Interviewer: The surface this binder covers is a stretch of strands and loops, rich in aromatic side chains, on a lipocalin-like domain-containing protein from Eubacteriales. The binder is a three-helix minibinder of 71 residues.

The target sequence is MKKNFLLLFTTFLLFTLTATGCSNKVSGNLGKDGIKLVGTWNGVGNALGRDASYNCDYLSFSIDKEGQFTLKDITQNKTCLSGGLSVSSSKFSLNTGSETAVGLPSGWDDLGSGSTLSYTMPSENILVLTYDNVSYLFKKYKNGTQSDSANTTGPLLNLTENDVWYSKEDFTTDTNRYKLSLYDNYMELHSLDEKAATENEPAFITNFFYLSSRDNEFTFYTYKDDSMNLPAVFKDLPNGFSKCTMKIHAENNSLTLSYKGQNLLFTNK

The starting design is MSERLRELLREFREIIREVEEKLENGEDPTEALNRLYRVVEEILIVADEEEYRDVVKQVHAVLIMFDANEE

Structure prediction before any mutation:
């Protein structure tokens, strides 16, 4: 009873300060390092190296400019945990008062006041959070028209209507030798060679893993070994993972894969 | 789930932890990453579409972490 009064009084005090517009630092402290964290981050897949009991697709992590955070189950529309977030170096510190976590994914069930998480931002849109040796990946949620108009034509997600592309191999007499299928964060390359596969059952070659974009140029990793029938554009790739580029001109139905000045053109017709 | 797929997923998870540990310690994870992708190719043969998609998501996350350490 008295604890509930103190929690309610503390919450009421925070709202009072916010309503007067005096200070934005009532419950958190993002500092210089934390400003890039402001926004909404959606969980993606399973925790790294874990099975489906560690799934976080349902989880949203919102951080405002005052350093207030909310962890939310978006499928049930229920708050799992909320409070203040303080950022120092590459770590988060949580202040949740007397609130206890509800419905957080495996390994994070005991997050609360005084919890410390490590974070890494591989890109401005990707956040990896680690607590108690469990690492969850989050992707920044695009909500609103001002997120970045120069990059809105870039992300693979914006191509769902045109998610299958076909190539002509300029170095061969064959037509439409490759099929590229675009997904949220990766692409699949298949062979359409009549000797290896038909269009209905194309032979898988490799994946391309999206990393970043600027304007209409995308950077991705691709994998090569000596057994793969990769397109001639990639003939000079070293074995293992290499960074390659892709340009998409959706207005012209044109997609170009590039490596070291070599190009392969795809169209979505 | 087949016995082969369970074995492949166990190996997959072990290699991911190895890559993460090497990145944390400033060690070169390239050989482990190559082993990881070869296991993924075997998983493609025996996994259903949902199981394969989950594996690909984890490879994506590991490559993002690897790329961040290259810069």
């Amino acid at each position: 009873m008295k604890k509930n009064f103190l929690l309610l009084f503390t919450t009421f005090l925070l709202f009072t300060l916010t309503a007067t517009g005096c200070s934005n630092k009532v419950s958190g402290n993002l500092g210089k390092d934390g400003i890039k964290l402001v926004g909404t981050w959606n969980g993606v897949g399973n925790a790294l190296g874990r099975d489906a009991s560690y799934n976080c697709d349902y989880l949203s992590f919102s951080i405002d400019k005052e350093g207030q955070f909310t962890l939310k189950d978006i499928t049930q529309n229920k708050t799992c945990l909320s409070g203040g977030l303080s950022v120092s170096s590459s770590k988060f510190s949580l202040n949740t008062g007397s609130e206890t976590a509800v419905g957080l994914p495996s390994g994070w069930d005991d997050l609360g006041s005084g919890s410390t998480l490590s974070y890494t931002m591989p890109s401005e849109n990707i956040l990896v959070l680690t607590y108690d040796n469990v690492s969850y990946l989050f992707k920044k949620y695009k909500n609103g028209t001002q997120s970045d108009s120069a990059n809105t034509t870039g992300p693979l997600l914006n191509l769902t209507e045109n998610d299958v592309w076909y190539s002509k191999e300029d170095f061969t007499t064959d037509t439409n030798r490759y099929k590229l299928s675009l997904y949220d964060n990766y692409m699949e390359l298949h062979s359409l060679d009549e000797k290896a596969a038909t269009e209905n059952e194309p032979a898988f070659i490799t994946n391309f893993f999206y990393l970043s974009s600027r304007d209409n140029e995308f950077t991705f990793y691709t994998y090569k070994d000596d057994s793969m029938n990769l397109p001639a554009v990639f003939k000079d790739l070293p074995n293992g993972f290499s960074k390659c580029t892709m340009k998409i001109h959706a207005e012209n139905n044109s997609l170009t894969l590039s490596y070291k000045g070599q190009n392969l053109l795809f169209t979505n017709k | 789930m087949s016995e082969r797929l369970r074995e492949l997923l166990r190996e997959f998870r072990e290699i991911i932890r190895e890559v993460e540990e090497k990145l944390e310690n400033g060690e070169d994870p390239t050989e482990a990453l190559n082993r990881l992708y070869r296991v993924v190719e075997e998983i493609l043969i025996v996994a259903d579409e949902e199981e394969y998609r989950d594996v690909v998501k984890q490879v994506h996350a590991v490559l993002i972490m690897f790329d961040a350490n290259e810069e």

Designer: Every structure and every effect on binding here is computed, not measured. Each mutant is made from, and compared with, the best so far, the working design.

Interviewer: Would R17G+L33V+Y52F+L63V strengthen binding?

Designer: No, it is predicted to weaken greatly. In the starting design, L33 and L63 both touch target F241, and L63 also meets F209 and Y221. Binder R17 hydrogen-bonds to the target's G49 backbone, and Y52 to target N207. Shortening both leucines and removing both bonding groups could each hurt, but the mutant has no reliable pose to inspect.

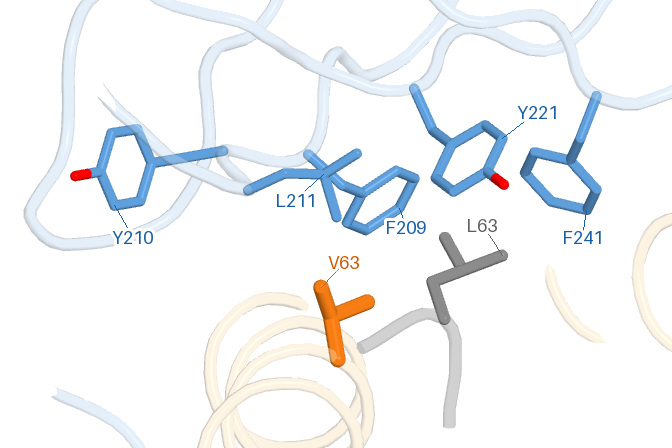
L63V overlaid on the earlier pose, with the old side chain gray, the new one orange, and target residues including F209, Y221 and F241 blue. Here and below, any dashes link polar atoms that lie close in one sampled model; the discussion ignores those that don't recur across predictions.

Interviewer: How does E41R+E70K change binding?

Designer: It boosts predicted binding, and this becomes the working design. E41, on helix 2, sits near the like charge of target D225. Arginine presumably relieves that repulsion, while lying against target F204 and M228 and hydrogen-bonding to the I205 backbone. Binder N34 and R38 also gain hydrogen bonds. Position 70 only grazes target Y221 either way.

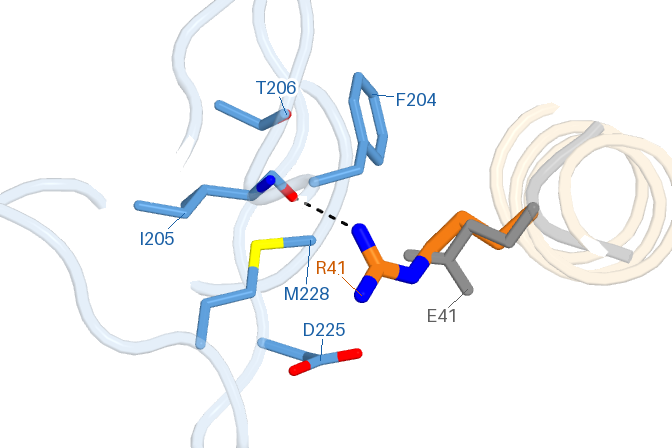
E41R with target F204, I205, D225 and M228.

Interviewer: Is L33K+N34F+R41Q+L63K tighter or looser than the working design?

Designer: Far looser, by prediction, with no dependable pose. Lysines replace both leucines on target F241, probably a costly place to bury charge. The mutations also remove N34, which bonds to that residue's backbone, and the arginine that reaches target I205.

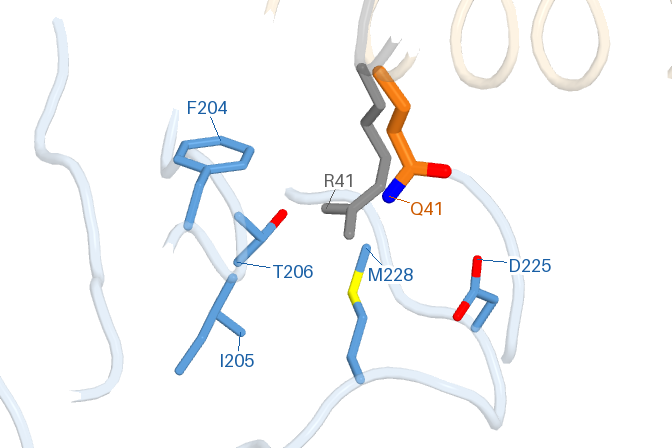
R41Q overlaid on the earlier pose, with target F204, I205 and M228.

Interviewer: What comes of R53E+L63E?

Designer: Decline, predicted to be steep. Binder R53 rests on target Y183 and hydrogen-bonds to Y186, and glutamate reverses its charge. The other glutamate would face the aromatic rings around binder L63, a likely mismatch, though no trustworthy pose emerges.

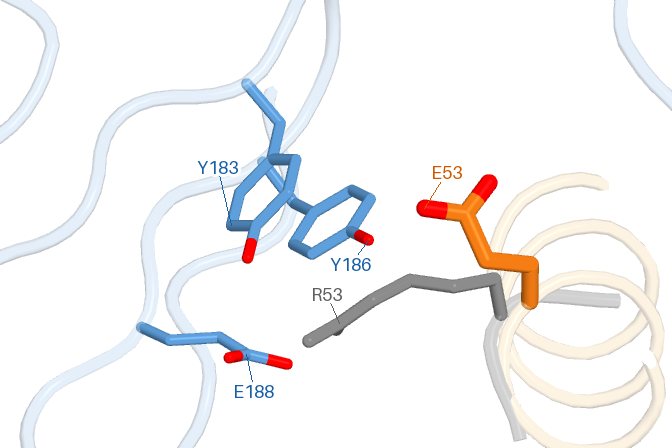
R53E overlaid on the earlier pose, with target Y183, Y186 and E188.

Interviewer: Is L33Q+I64Q enhancing, neutral or detrimental?

Designer: Strongly detrimental in the prediction. L33 covers target F241, while I64, on helix 3, lies against target P122, I126 and L137. Polar amides probably suit these greasy partners poorly, but the mutant cannot be placed with confidence.

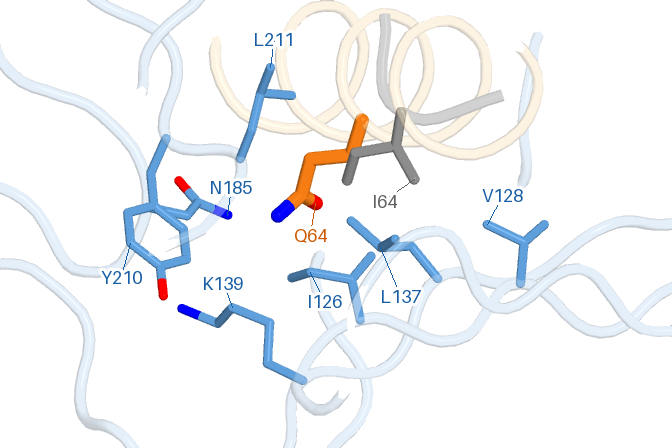
I64Q overlaid on the earlier pose, with target I126, V128 and L137.

Interviewer: What is your verdict on Y37F+M65K?

Designer: Unfavourable; computed binding drops sharply. Phenylalanine at 37 keeps contact with target F209, Y223 and F241, but lacks the hydroxyl that bonds to N207 and its backbone. M65 only brushes target L48, and lysine there finds no lasting partner. I suspect the hydroxyl, though the two mutations are not separated.

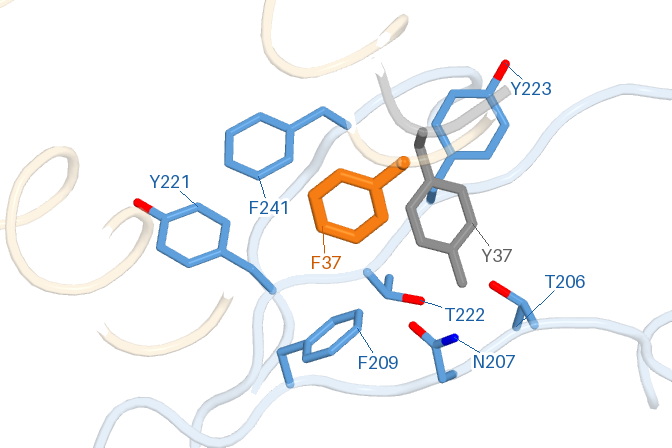
Y37F with target N207, F209, Y223 and F241.

Interviewer: If the binder carried I16L+L63Q, would it bind more strongly?

Designer: No, it is expected to bind much more weakly, and its pose is uncertain. I16, on helix 1, hardly reaches target L48, whereas L63 sits among target F209, Y221 and F241. A polar group amid those rings seems the likelier problem.

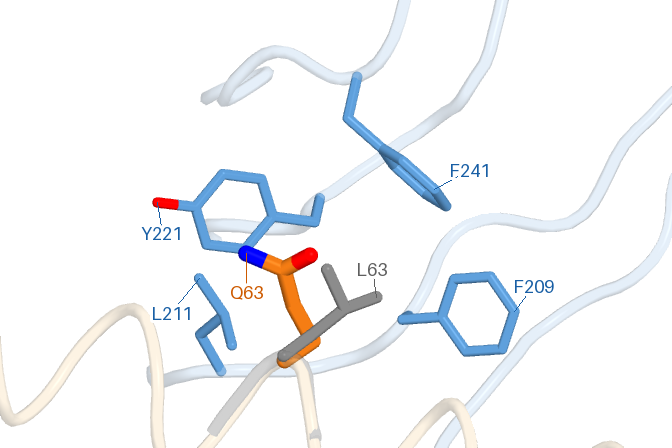
L63Q overlaid on the earlier pose, with target F209, Y221 and F241.

Interviewer: Briefly, what does L44F+Y52L+D54H+I64L do?

Designer: It badly erodes predicted binding. The binder shifts, F44 adds target E188 and F209 to its F204 contact, and H54 picks up target A52. But binder position 52 loses its bond to N207, and L64 leaves the hydrophobic patch that isoleucine covers. The new contacts apparently cannot make up for those lost.

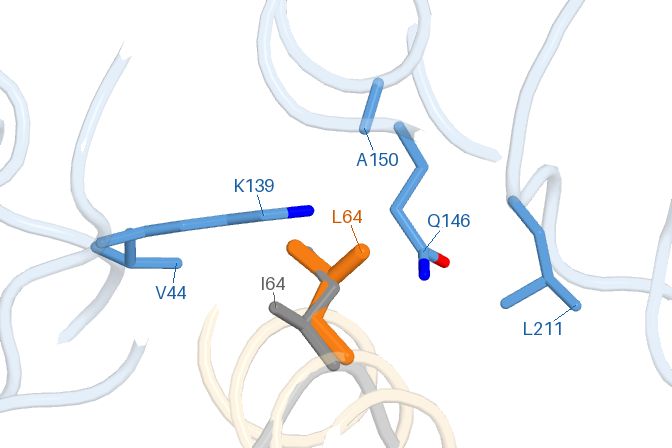
I64L, with the old binder overlaid on the new pose, near target V44, K139 and L211.

Interviewer: Does V56L+K70E bind tighter or looser?

Designer: Neither; predicted affinity about matches the working design, which stays. Leucine at 56 keeps target Y186 and F209 and adds N207, so there seems to be room. Position 70 still skims target Y221. Restoring its glutamate without evident cost hints that E41R drives the earlier gain.

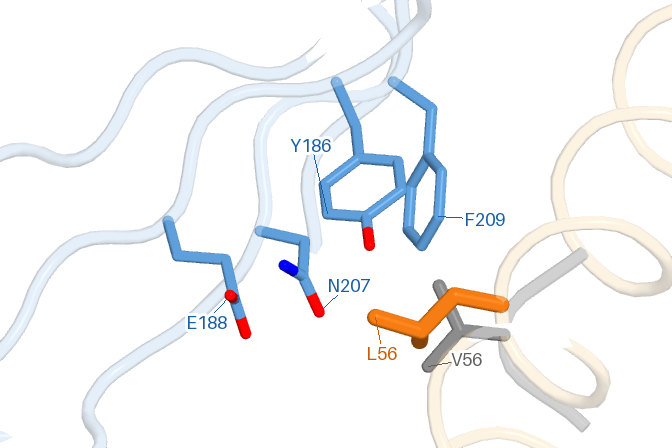
V56L with target Y186, N207 and F209.

Interviewer: How would you sum up V62I+F66N?

Designer: A decline in modelled binding. Position 62 scarcely meets target L48 with either side chain. F66 lies against target Y221, which asparagine only grazes, so lost aromatic packing is a plausible cause. Binder N34 also loses its bond to the target backbone.

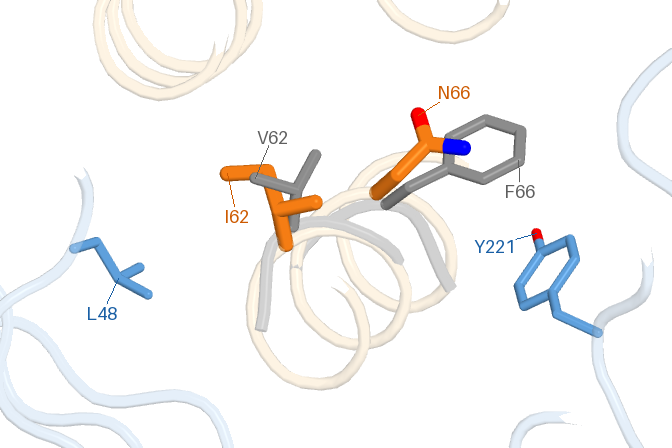
F66N and V62I with target L48 and Y221.

Interviewer: How do you classify E20W+T30L+L44R+F66W?

Designer: Enhancing, as predicted affinity rises, and all four mutations enter the working design. L30 reaches target F241, where threonine has no stable contact. R44 keeps target F204 and adds a salt bridge to E188. W66 offers target Y221 a larger ring, while W20 gives up the contact with target L48. Broader cover of the aromatic surface may help, but no single mutation can be credited.

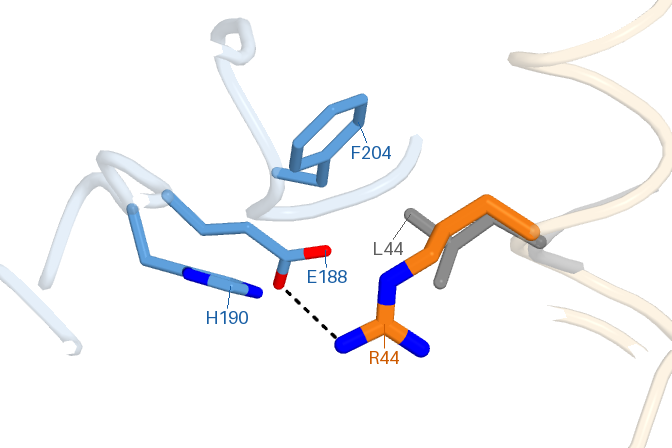
L44R, with the old binder overlaid on the new pose, near target E188, H190 and F204.

Interviewer: What verdict does Y52E+K70F get?

Designer: Neutral; predicted binding is flat, and neither is kept. Y52 gives up hydrogen bonds to target E188 and N207, leaving a glutamate near E188's like charge, and position 70 loses its bond to target Y221. The contacts don't explain why this costs so little.

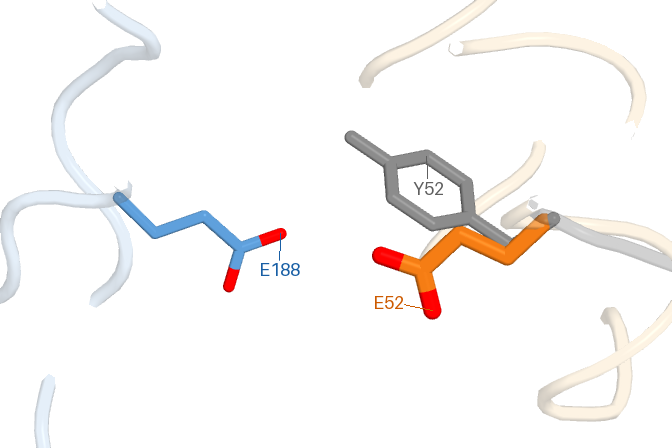
Y52E, with the old binder overlaid on the new pose, near target E188.

Interviewer: Would R44A+I45M make binding stronger?

Designer: No, it is expected to stay about the same, so the working design stands. Alanine loses both the salt bridge to target E188 and the F204 contact, while position 45 has no regular partner either way. The bridge looks dispensable, although new bonds from binder R53 to target Y183 and Y186 may compensate.

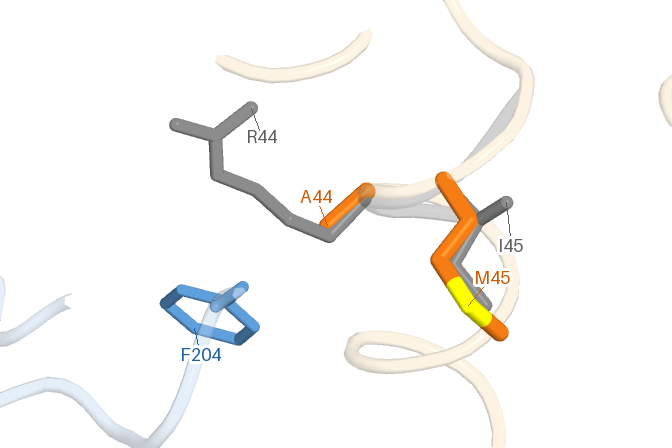
R44A and I45M, with the old binder overlaid on the new pose, near target F204.

Interviewer: How does R44K+D67N affect binding?

Designer: It leaves computed binding much as it is, and is not carried forward. The pose moves, but lysine preserves the bridge to target E188. N67 stays against target L211 and swaps aspartate's salt bridge with K243 for a hydrogen bond, suggesting that a neutral polar partner can serve.

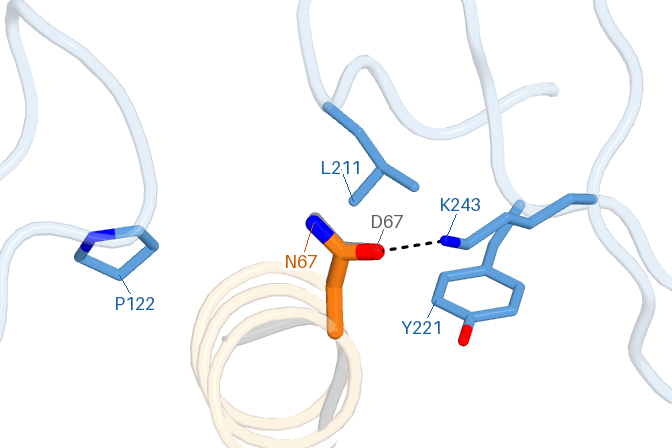
D67N, with the old binder overlaid on the new pose, near target L211, Y221 and K243.

Interviewer: Is Y37I+L63A a tighter or a looser binder?

Designer: Much looser, in the prediction. Isoleucine still touches target F209, Y223 and F241 but cannot make tyrosine's bonds to N207. Alanine at 63 no longer reaches target F209. Either loss could matter, and fresh contacts from binder D54 and K57 bring no rescue.

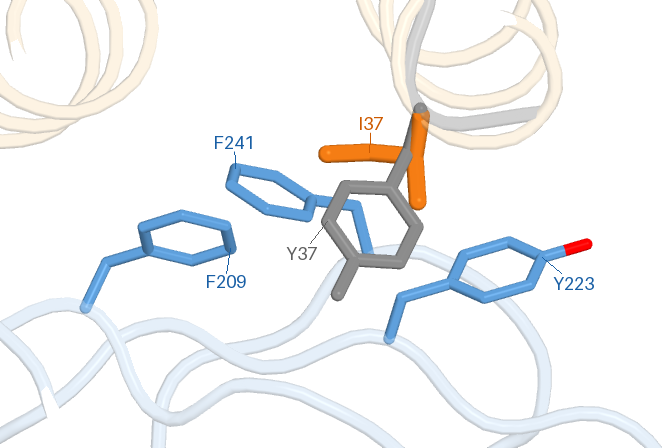
Y37I, with the old binder overlaid on the new pose, near target F209, Y223 and F241.

Interviewer: What is the consequence of E50A+V56M+L63I+A68R?

Designer: None to speak of in predicted binding, so the working design holds. Despite a shifted pose, I63 retains target F209, Y221 and F241, probably because it matches leucine in size and greasiness. M56 keeps target Y186 and F209 and adds N207. Position 50 stays out of contact, and R68 just brushes target Y141 and S147.

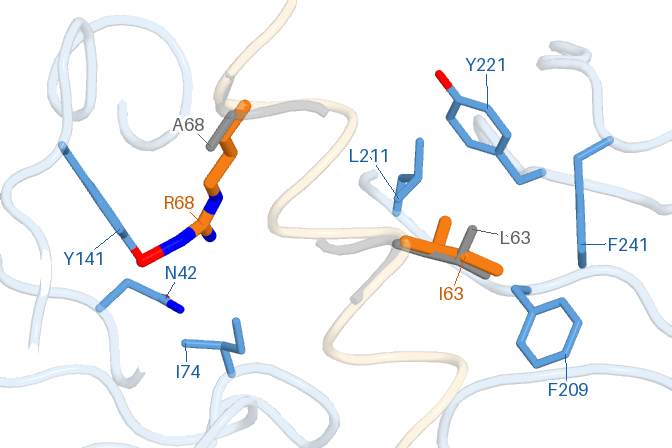
L63I and A68R, with the old binder overlaid on the new pose, near target Y141, F209, Y221 and F241.

Interviewer: Would you class A61S+L63F as enhancing, neutral or detrimental?

Designer: Detrimental to modelled affinity. F63 meets the same target rings as leucine, and S61 makes new, glancing contacts around target V44 and N46. Elsewhere, binder R41 loses target M228, and Y52 its bond to E188. The bulkier ring may disturb the fit, though the serine could also contribute.

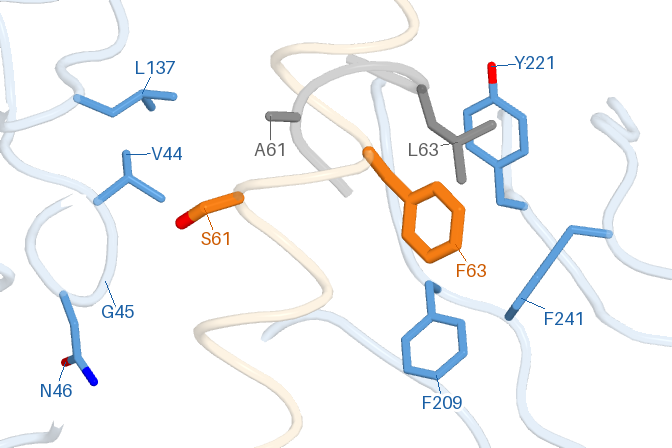
L63F and A61S with target V44, N46, F209, Y221 and F241.

Interviewer: Which design comes out best overall?

Designer: The one carrying E41R+E70K and E20W+T30L+L44R+F66W. It has a confidently modelled interface and is predicted to bind far better than the start.

Its sequence is MSERLRELLREFREIIREVWEKLENGEDPLEALNRLYRVVREIRIVADEEEYRDVVKQVHAVLIMWDANKE

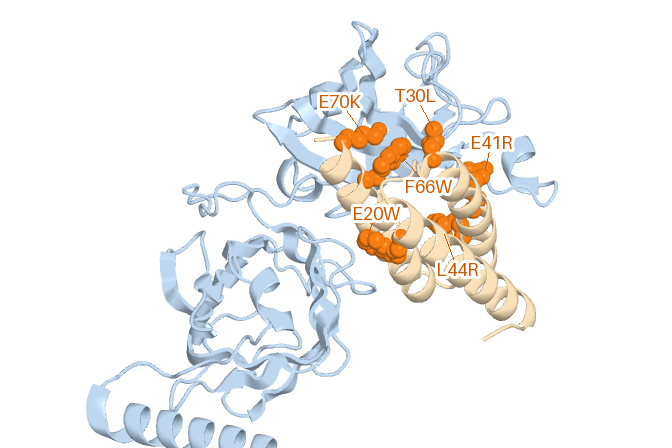
The whole final complex, with the target pale blue, the binder pale orange, and side chains that differ from the start as orange spheres.

Interviewer: So what does this target want from a binder?

Designer: The predictions favour helices 2 and 3 covering target F209, Y221, Y223 and F241. As the mutations come in groups, each preference is an inference. The core wants a mid-sized aliphatic residue at binder position 63, leucine or isoleucine, and tyrosine at 37, whose ring packs while its hydroxyl bonds to target N207. Around them, the favoured design has leucines at 30 and 33, a hydrophobic residue at 56 and an aromatic one at 66.

At the rim, arginine is favoured over glutamate at 41, near target D225, while positions 44, 52, 67 and 70 tolerate some change. The things to avoid are polar or charged side chains at 33 and 63, a smaller or much bulkier residue at 63, and loss of the hydroxyl at 37.